Engineer: How does a minibinder grip an exposed, oily sheet with charged residues around its rim? That is the problem at this site on a diguanylate cyclase from an unclassified Pseudoalteromonas.

The target sequence is: MSLIYWDIDNYKKINNDYGHANGDLVLIKAVKRVYNGINTNDLFGRICGEEFVILATSGSEEEAKAIPVQLRLALANNPFRLNEQSINVTASFGVINIQCNKQCYKSS

The starting binder is: PPRNRQILFDGPPSPALERAIQRRRSRLLALFARAQREGLSYAEIQREFYRIQEDALDELARIIEEEGRTTKPFDIPYAQ

Modelled complex:
Amino acid sequence: MSLIYWDIDNYKKINNDYGHANGDLVLIKAVKRVYNGINTNDLFGRICGEEFVILATSGSEEEAKAIPVQLRLALANNPFRLNEQSINVTASFGVINIQCNKQCYKSS
Amino acid sequence: PPRNRQILFDGPPSPALERAIQRRRSRLLALFARAQREGLSYAEIQREFYRIQEDALDELARIIEEEGRTTKPFDIPYAQ
Repeated sequence: MSLIYWDIDNYKKINNDYGHANGDLVLIKAVKRVYNGINTNDLFGRICGEEFVILATSGSEEEAKAIPVQLRLALANNPFRLNEQSINVTASFGVINIQCNKQCYKSS
Repeated sequence: PPRNRQILFDGPPSPALERAIQRRRSRLLALFARAQREGLSYAEIQREFYRIQEDALDELARIIEEEGRTTKPFDIPYAQ
């Protein structure tokens, strides 16, 4: 299992430059884009503000390491369409591995 | 679960909202630290994750209502 932390870069500046309504749109659209890029069995949740977490459960370690790269590019390479303009938004991703300890209990 | 509800509220957080936001953050970080240390199963992490989220959203909703804040619904799609 891999725990993926992510947050929207410069979210305070986005709110300051484009207004709170557009900052909310960025948040909603970033979440939707990230959700479309993860597996249906992955956990996805908000920690606070513009900080989020994904628990990726499937695949090899190589597949889990590819997820943050794909998500980062999906945000960075596709401008966010706001009410009157498009802006470029990036996010930062961190990854931590979690291994299930099956030695304590018999499993399946 | 049918939804992973979140709340967007107007203006900067009050001290009470900030404490509730940091409480959720601390509980989730503690869950993940425990999961890494003890090698928790996905099912164990999932149960605690959604329990912490539900408790936090209930706490935030109560504070927001007491403060009379404007809110917008914001759903994070959940794992199926």

Analyst: The binder lays two helices across the target's strands, while its own strands and loops reach a neighbouring target helix. Every structure and binding outcome here is computed, not measured.

Engineer: What does K72R do in the opening trial?

Analyst: Predicted binding is about unchanged, so it is not kept. Lys72, on the binder's second strand, forms a salt bridge with target Asp24. Arginine only grazes that area, suggesting the bridge matters little.

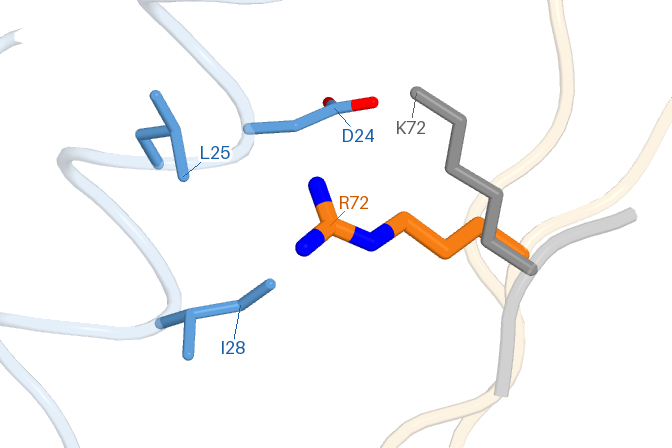
K72R beside target Asp24, Leu25 and Ile28, with the old side chain gray, the new one orange and target residues blue. Each close-up shows one of several predicted models, with close polar atoms joined by dashes; only those that persist from model to model count as bonds in the text.

Engineer: And R25E, in the first helix?

Analyst: It is expected to hurt, and is dropped. Both side chains rest on target Ile47, but a salt bridge to target Glu51 becomes a pairing of negative charges, which probably repel.

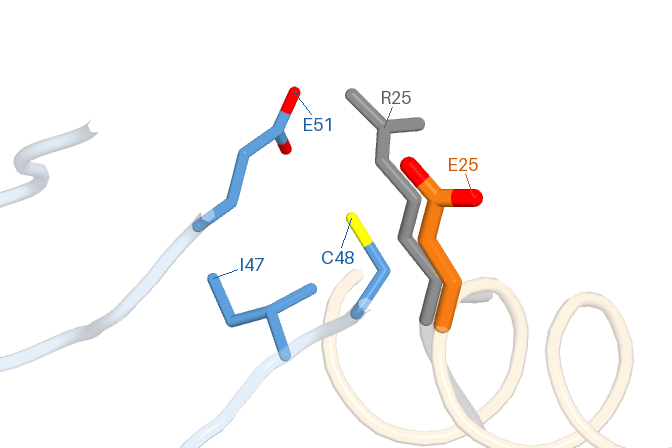
R25E with target Ile47, Cys48 and Glu51.

Engineer: What about I21E, a turn earlier?

Analyst: The modelled interaction gets stronger, making this the current lead. Isoleucine only brushes target Ile47 and Cys48, whereas glutamate settles against Cys48. Its polar tip may suit this loop edge, where later models show a hydrogen bond to target Gly49's backbone.

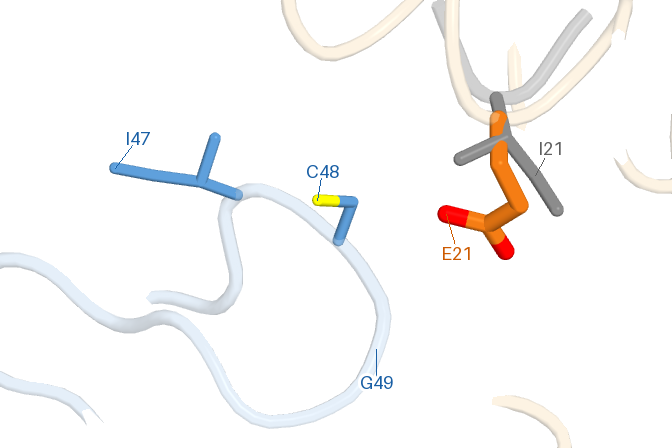
I21E with target Ile47, Cys48 and Gly49.

Engineer: Suppose we combine E21P, F32L, Y42E and Y78I.

Analyst: That design is far less likely to bind, by the model, and has no reliable placement. Proline may distort the first helix, and Y42E puts charge where a second-helix ring covered target Met1, Leu43 and Leu55. No single cause is isolated.

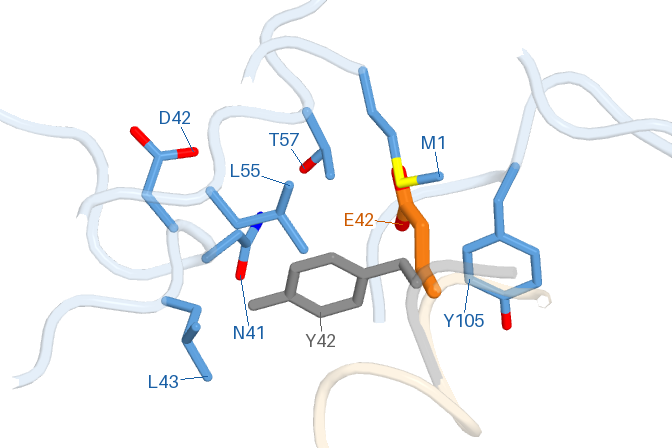
Y42E laid onto the earlier design's pose, near target Met1, Leu43 and Leu55.

Engineer: How do Q46R, D55E, K72R and Y78R fare?

Analyst: They are predicted to stabilize the complex, and all enter the current lead. The contacts don't explain it: binder position 46 loses its hold on target Leu43, Arg72 skims target Ile28, and the others make no lasting contact.

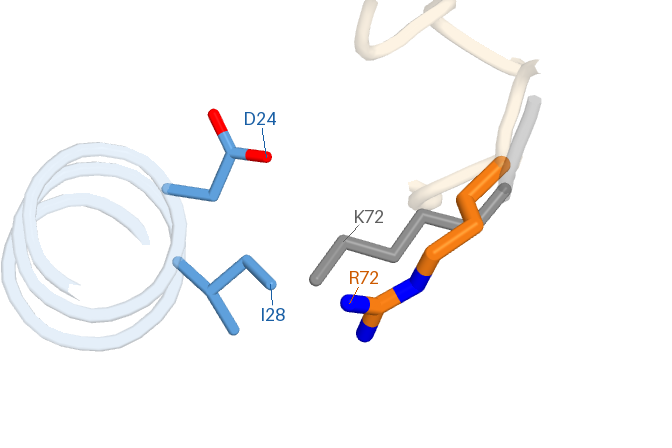
K72R with target Asp24 and Ile28.

Engineer: What follows from Q6F, I7F, E21W and Y50I?

Analyst: The modelled interaction gets much weaker. Phe6, on the binder's first strand, reaches target Val31, Phe44 and Phe52, but Trp21 loses the hydrogen bond to target Gly49, and Ile50 meets target Leu43 without a ring. Those changes may outweigh the added packing.

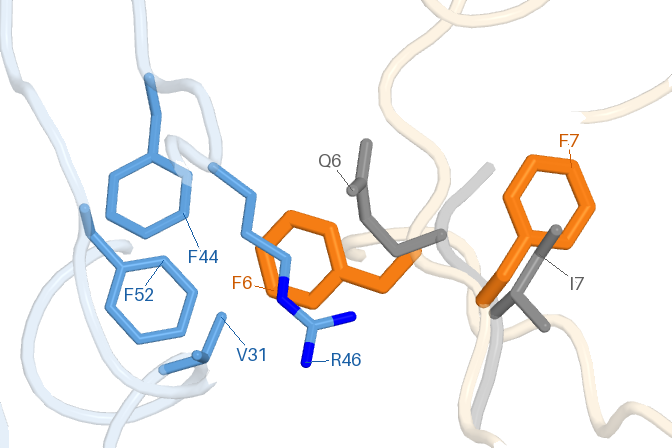
Q6F and I7F with target Val31, Phe44, Arg46 and Phe52.

Engineer: And I7F, R24F, L29Q and I76P?

Analyst: They are expected to hurt badly, leaving the docking uncertain. In the current lead, binder Arg24 hydrogen-bonds to target Ile47's backbone, and loop residue Ile76 nestles against target Val31, Phe44 and Phe52. Phenylalanine cannot donate that bond, and proline may reshape the loop.

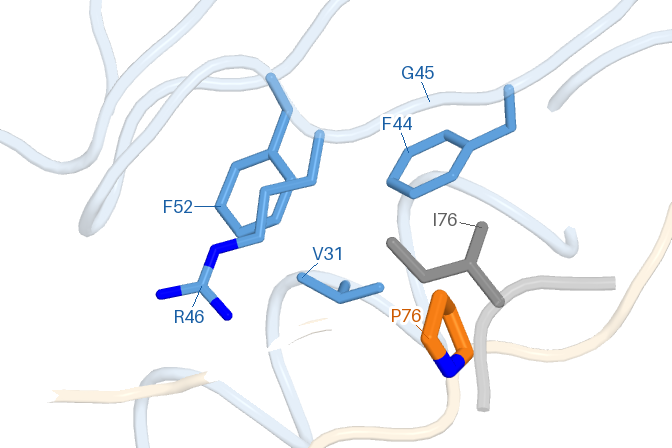
I76P with target Val31, Phe44 and Phe52.

Engineer: What about L8K, F9Y, L40V and F49P?

Analyst: This is expected to be a much weaker binder, with no dependable pose. Lysine replaces a leucine lying against target Asp24 and Ile28. Proline removes a ring from target Leu43 and Val53 and probably kinks the second helix.

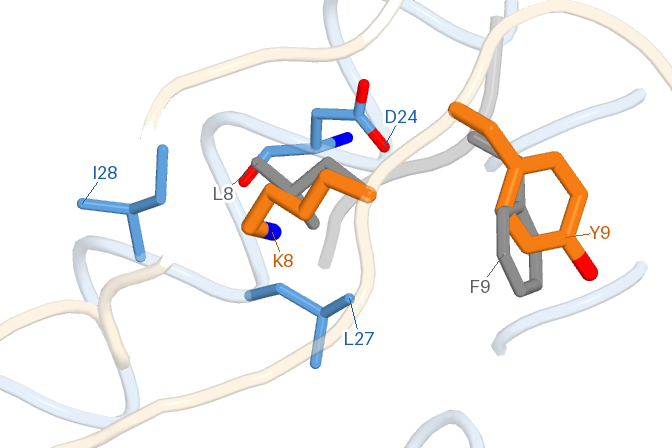
L8K and F9Y laid onto the earlier design's pose, near target Asp24, Leu27 and Ile28.

Engineer: Take Q6F, L40M, R78Y and Q80N.

Analyst: Predicted binding holds about level, so the current lead stays. Phe6 again reaches the target's oily patch, while Asn80 loses a backbone hydrogen bond to target Thr40. Gains and losses may cancel.

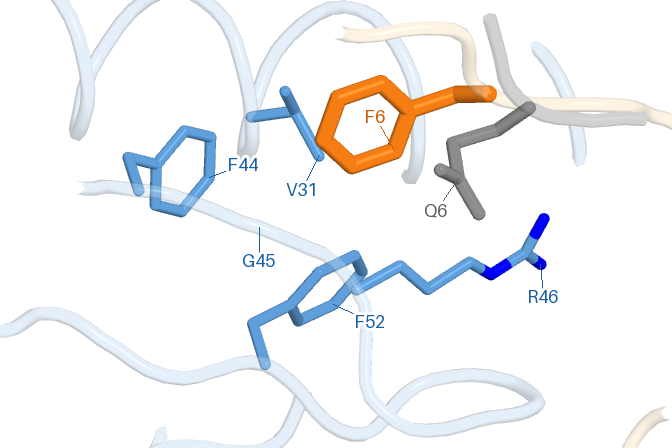
Q6F with target Val31, Phe44, Arg46 and Phe52.

Engineer: How about N4D, R25E, P77G and Q80F?

Analyst: They are predicted to destabilize the complex greatly. Glu25 again faces target Glu51, and Gly77 gives up most of proline's contact with target Tyr35. Phe80 finds the target helix but abandons the Thr40 bond. The charge repulsion plausibly contributes.

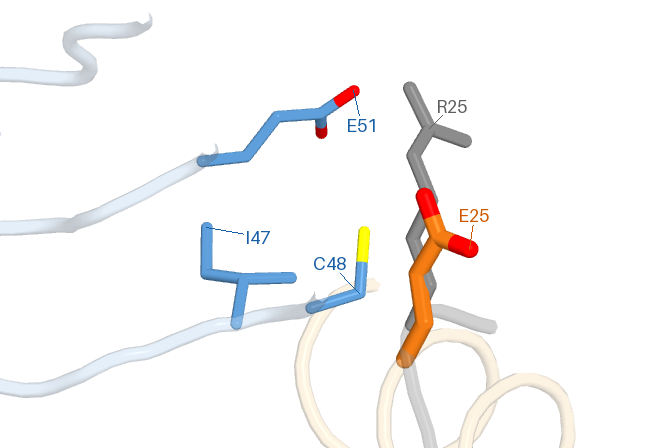
R25E with target Ile47, Cys48 and Glu51.

Engineer: What happens with E21Q, L28A, E38M and F49M?

Analyst: Binding becomes far less likely by the model, which cannot place the binder with confidence. Alanine shortens the leucine covering target Ile47, and flexible methionine replaces the ring over target Leu43 and Val53. Thinner coverage of the sheet may be responsible.

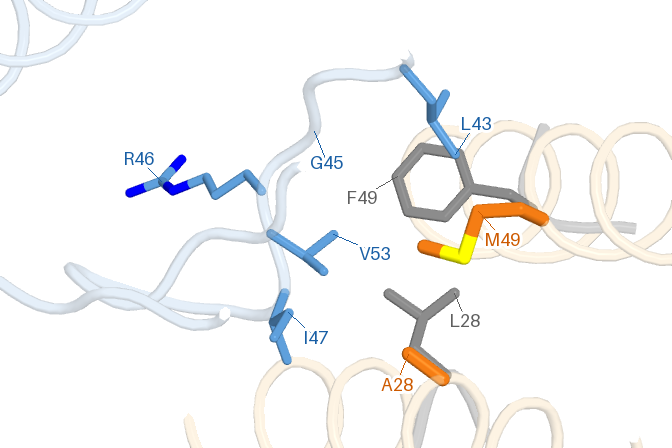
F49M and L28A laid onto the earlier design's pose, near target Leu43, Ile47 and Val53.

Engineer: And Q6N, L8Y, A35I and Y42F?

Analyst: The modelled interaction weakens sharply. Ile35 gains packing on target Ile98, but Tyr8 leaves target Asp24 and Ile28. Phe42, lacking tyrosine's hydroxyl, loses the hydrogen bond to target Asn41. Backbone bonds to target Asn101 also vanish, so the cost may be shared.

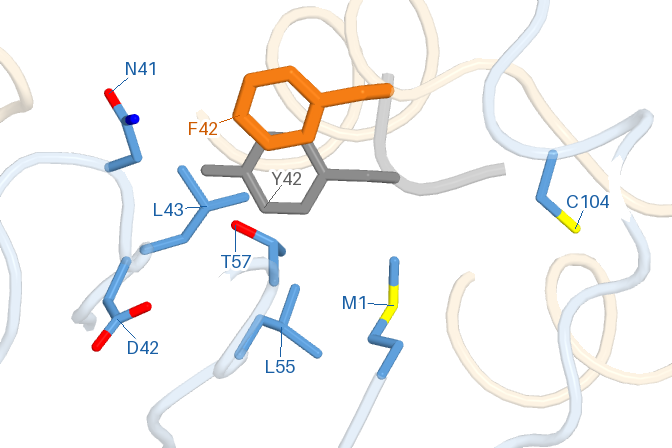
Y42F with target Met1, Asn41, Leu43, Leu55 and Thr57.

Engineer: What does L57A do alone?

Analyst: It makes little predicted difference and is not retained. Neither side chain at this second-helix position steadily touches the target.

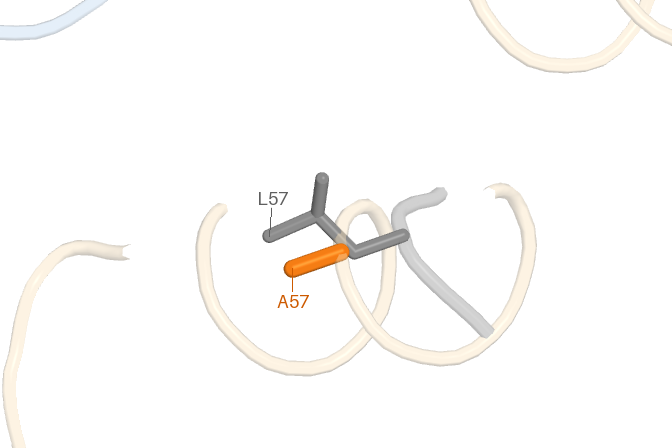
L57A, with no target residue close enough to draw.

Engineer: Consider E38L, G39A, Q53A and F74I.

Analyst: Together they are expected to hurt severely, and no trustworthy pose emerges. Binder Gln53 had bonded to target Arg46's backbone, and Phe74 had covered target Ile28 and Val31. Losing these, or straining the binder turn beside target Asn101, could explain it.

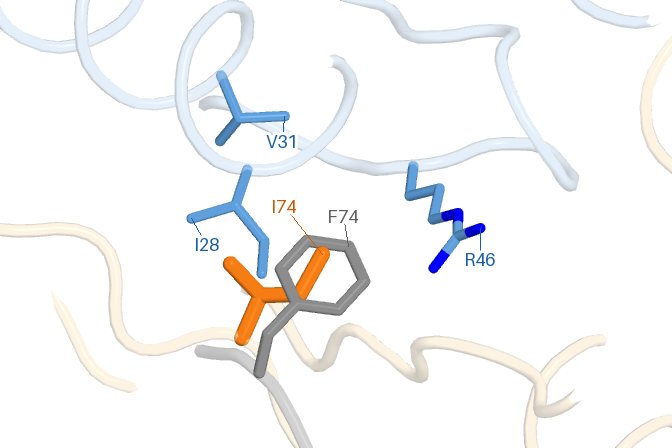
F74I with target Ile28, Val31 and Arg46.

Engineer: What about Y50R by itself?

Analyst: It is expected to be a far weaker binder. Tyr50, on the second helix, lies against target Leu43, which arginine scarcely reaches. A charged, flexible chain seems a poor substitute for a broad ring on that oily spot.

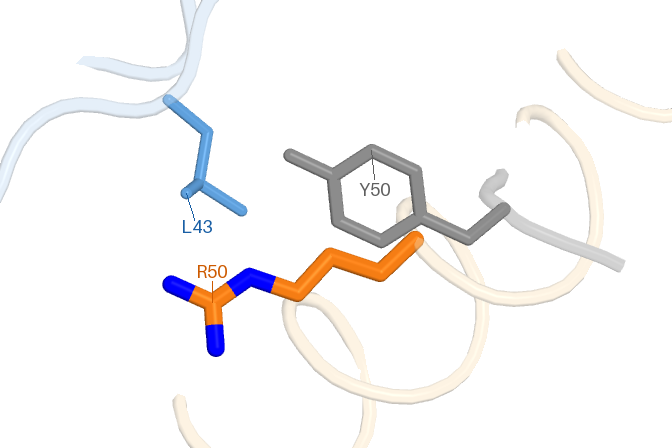
Y50R with target Leu43.

Engineer: And L57A, E59D, I64A and T71S?

Analyst: This design is more likely to bind, by the model, and becomes the current lead. None of these positions steadily contacts the target. Elsewhere, binder Phe49 gains target Phe44 and binder Gln53 gains target Gly45, while other contacts fade. The effect may be indirect, and no replacement earns individual credit.

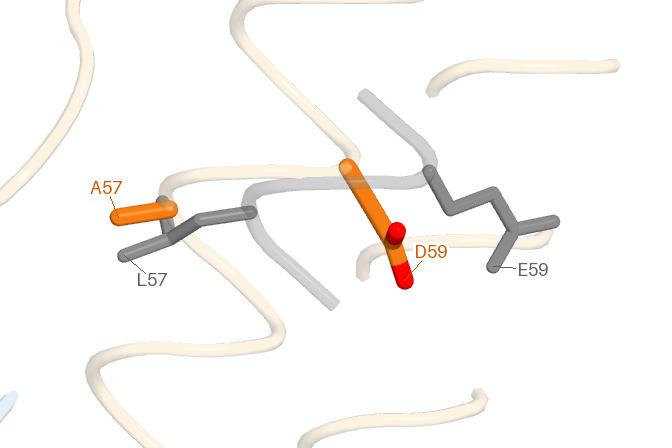
L57A and E59D, with no target residue close enough to draw.

Engineer: How do I7K, F32L, I45S and I76F turn out?

Analyst: They are predicted to destabilize the complex heavily. Lys7 loses the backbone hydrogen bond to target Arg46, and small, polar Ser45 largely uncovers target Met1 and Leu55. Leu32 and Phe76 keep their partners, so the other replacements look likelier causes.

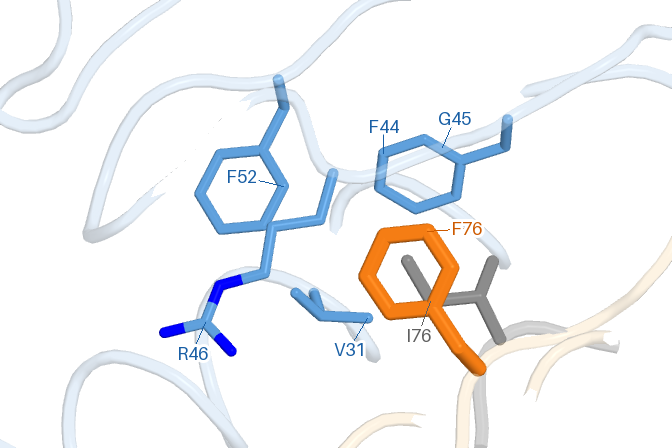
I76F with target Val31, Phe44, Arg46 and Phe52.

Engineer: What of E21R, F32A, R46Y and R72L?

Analyst: The modelled interaction gets far weaker, with no settled pose. Alanine removes the first-helix ring from target Leu3 and Val53, probably leaving a hollow, while Arg21 reverses the charge beside target Cys48. Their effects cannot be separated.

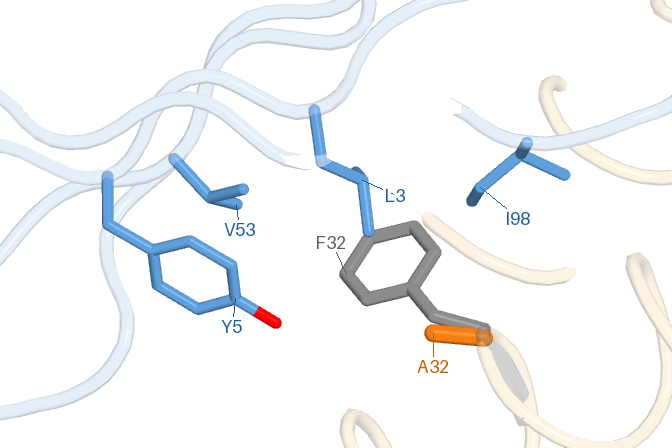
F32A laid onto the earlier design's pose, near target Leu3, Tyr5, Val53 and Ile98.

Engineer: And Y50T?

Analyst: It is expected to hurt greatly. Short threonine loses steady contact with target Leu43. Isoleucine kept that contact, though in a design that also fared poorly, so the variants together suggest this position favors tyrosine's ring.

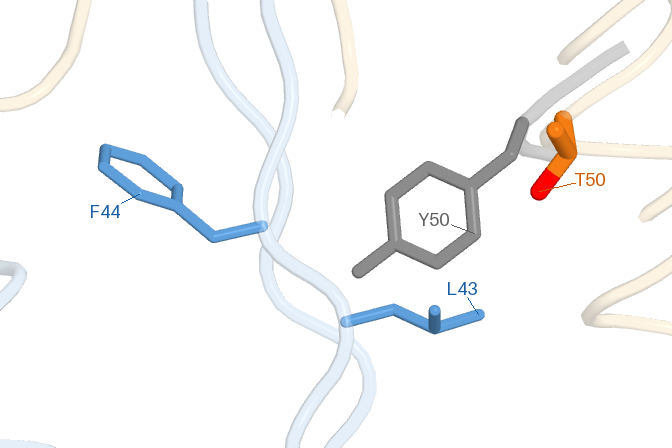
Y50T with target Leu43 and Phe44.

Engineer: Which design comes out best overall?

Analyst: The one carrying I21E, Q46R, D55E, L57A, E59D, I64A, T71S, K72R and Y78R. It is expected to be a far stronger binder than the start, and its predicted interface is confident.

Its sequence is: PPRNRQILFDGPPSPALERAEQRRRSRLLALFARAQREGLSYAEIRREFYRIQEEAADDLARIAEEEGRTSRPFDIPRAQ

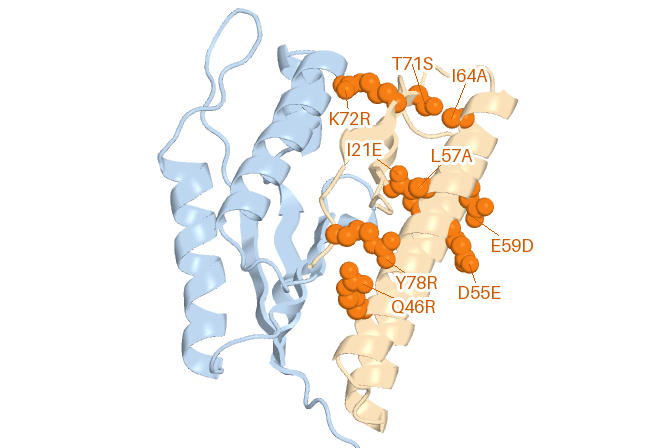
The final complex, with the target pale blue, the binder pale orange and side chains differing from the start as orange spheres.

Engineer: So what does this target want from a binder?

Analyst: The predictions favor oily coverage of the sheet with polar anchors at its edges. Single replacements give the clearest evidence: binder Tyr50 against target Leu43, positive Arg25 facing target Glu51, and Glu21 beside target Cys48 and Gly49.

Combined replacements suggest, less firmly, keeping the binder's rings at Phe32, Tyr42 and Phe49, with Leu28 and Ile45 alongside. Binder Leu8, Phe74 and Ile76 supply hydrophobic contact along the target helix, while Ile7, Arg24, Tyr42 and Gln53 hydrogen-bond to the target's backbone.

The predictions argue against negative charge opposite target Glu51, small or charged side chains over the oily surface, and probably proline within the binder's helices.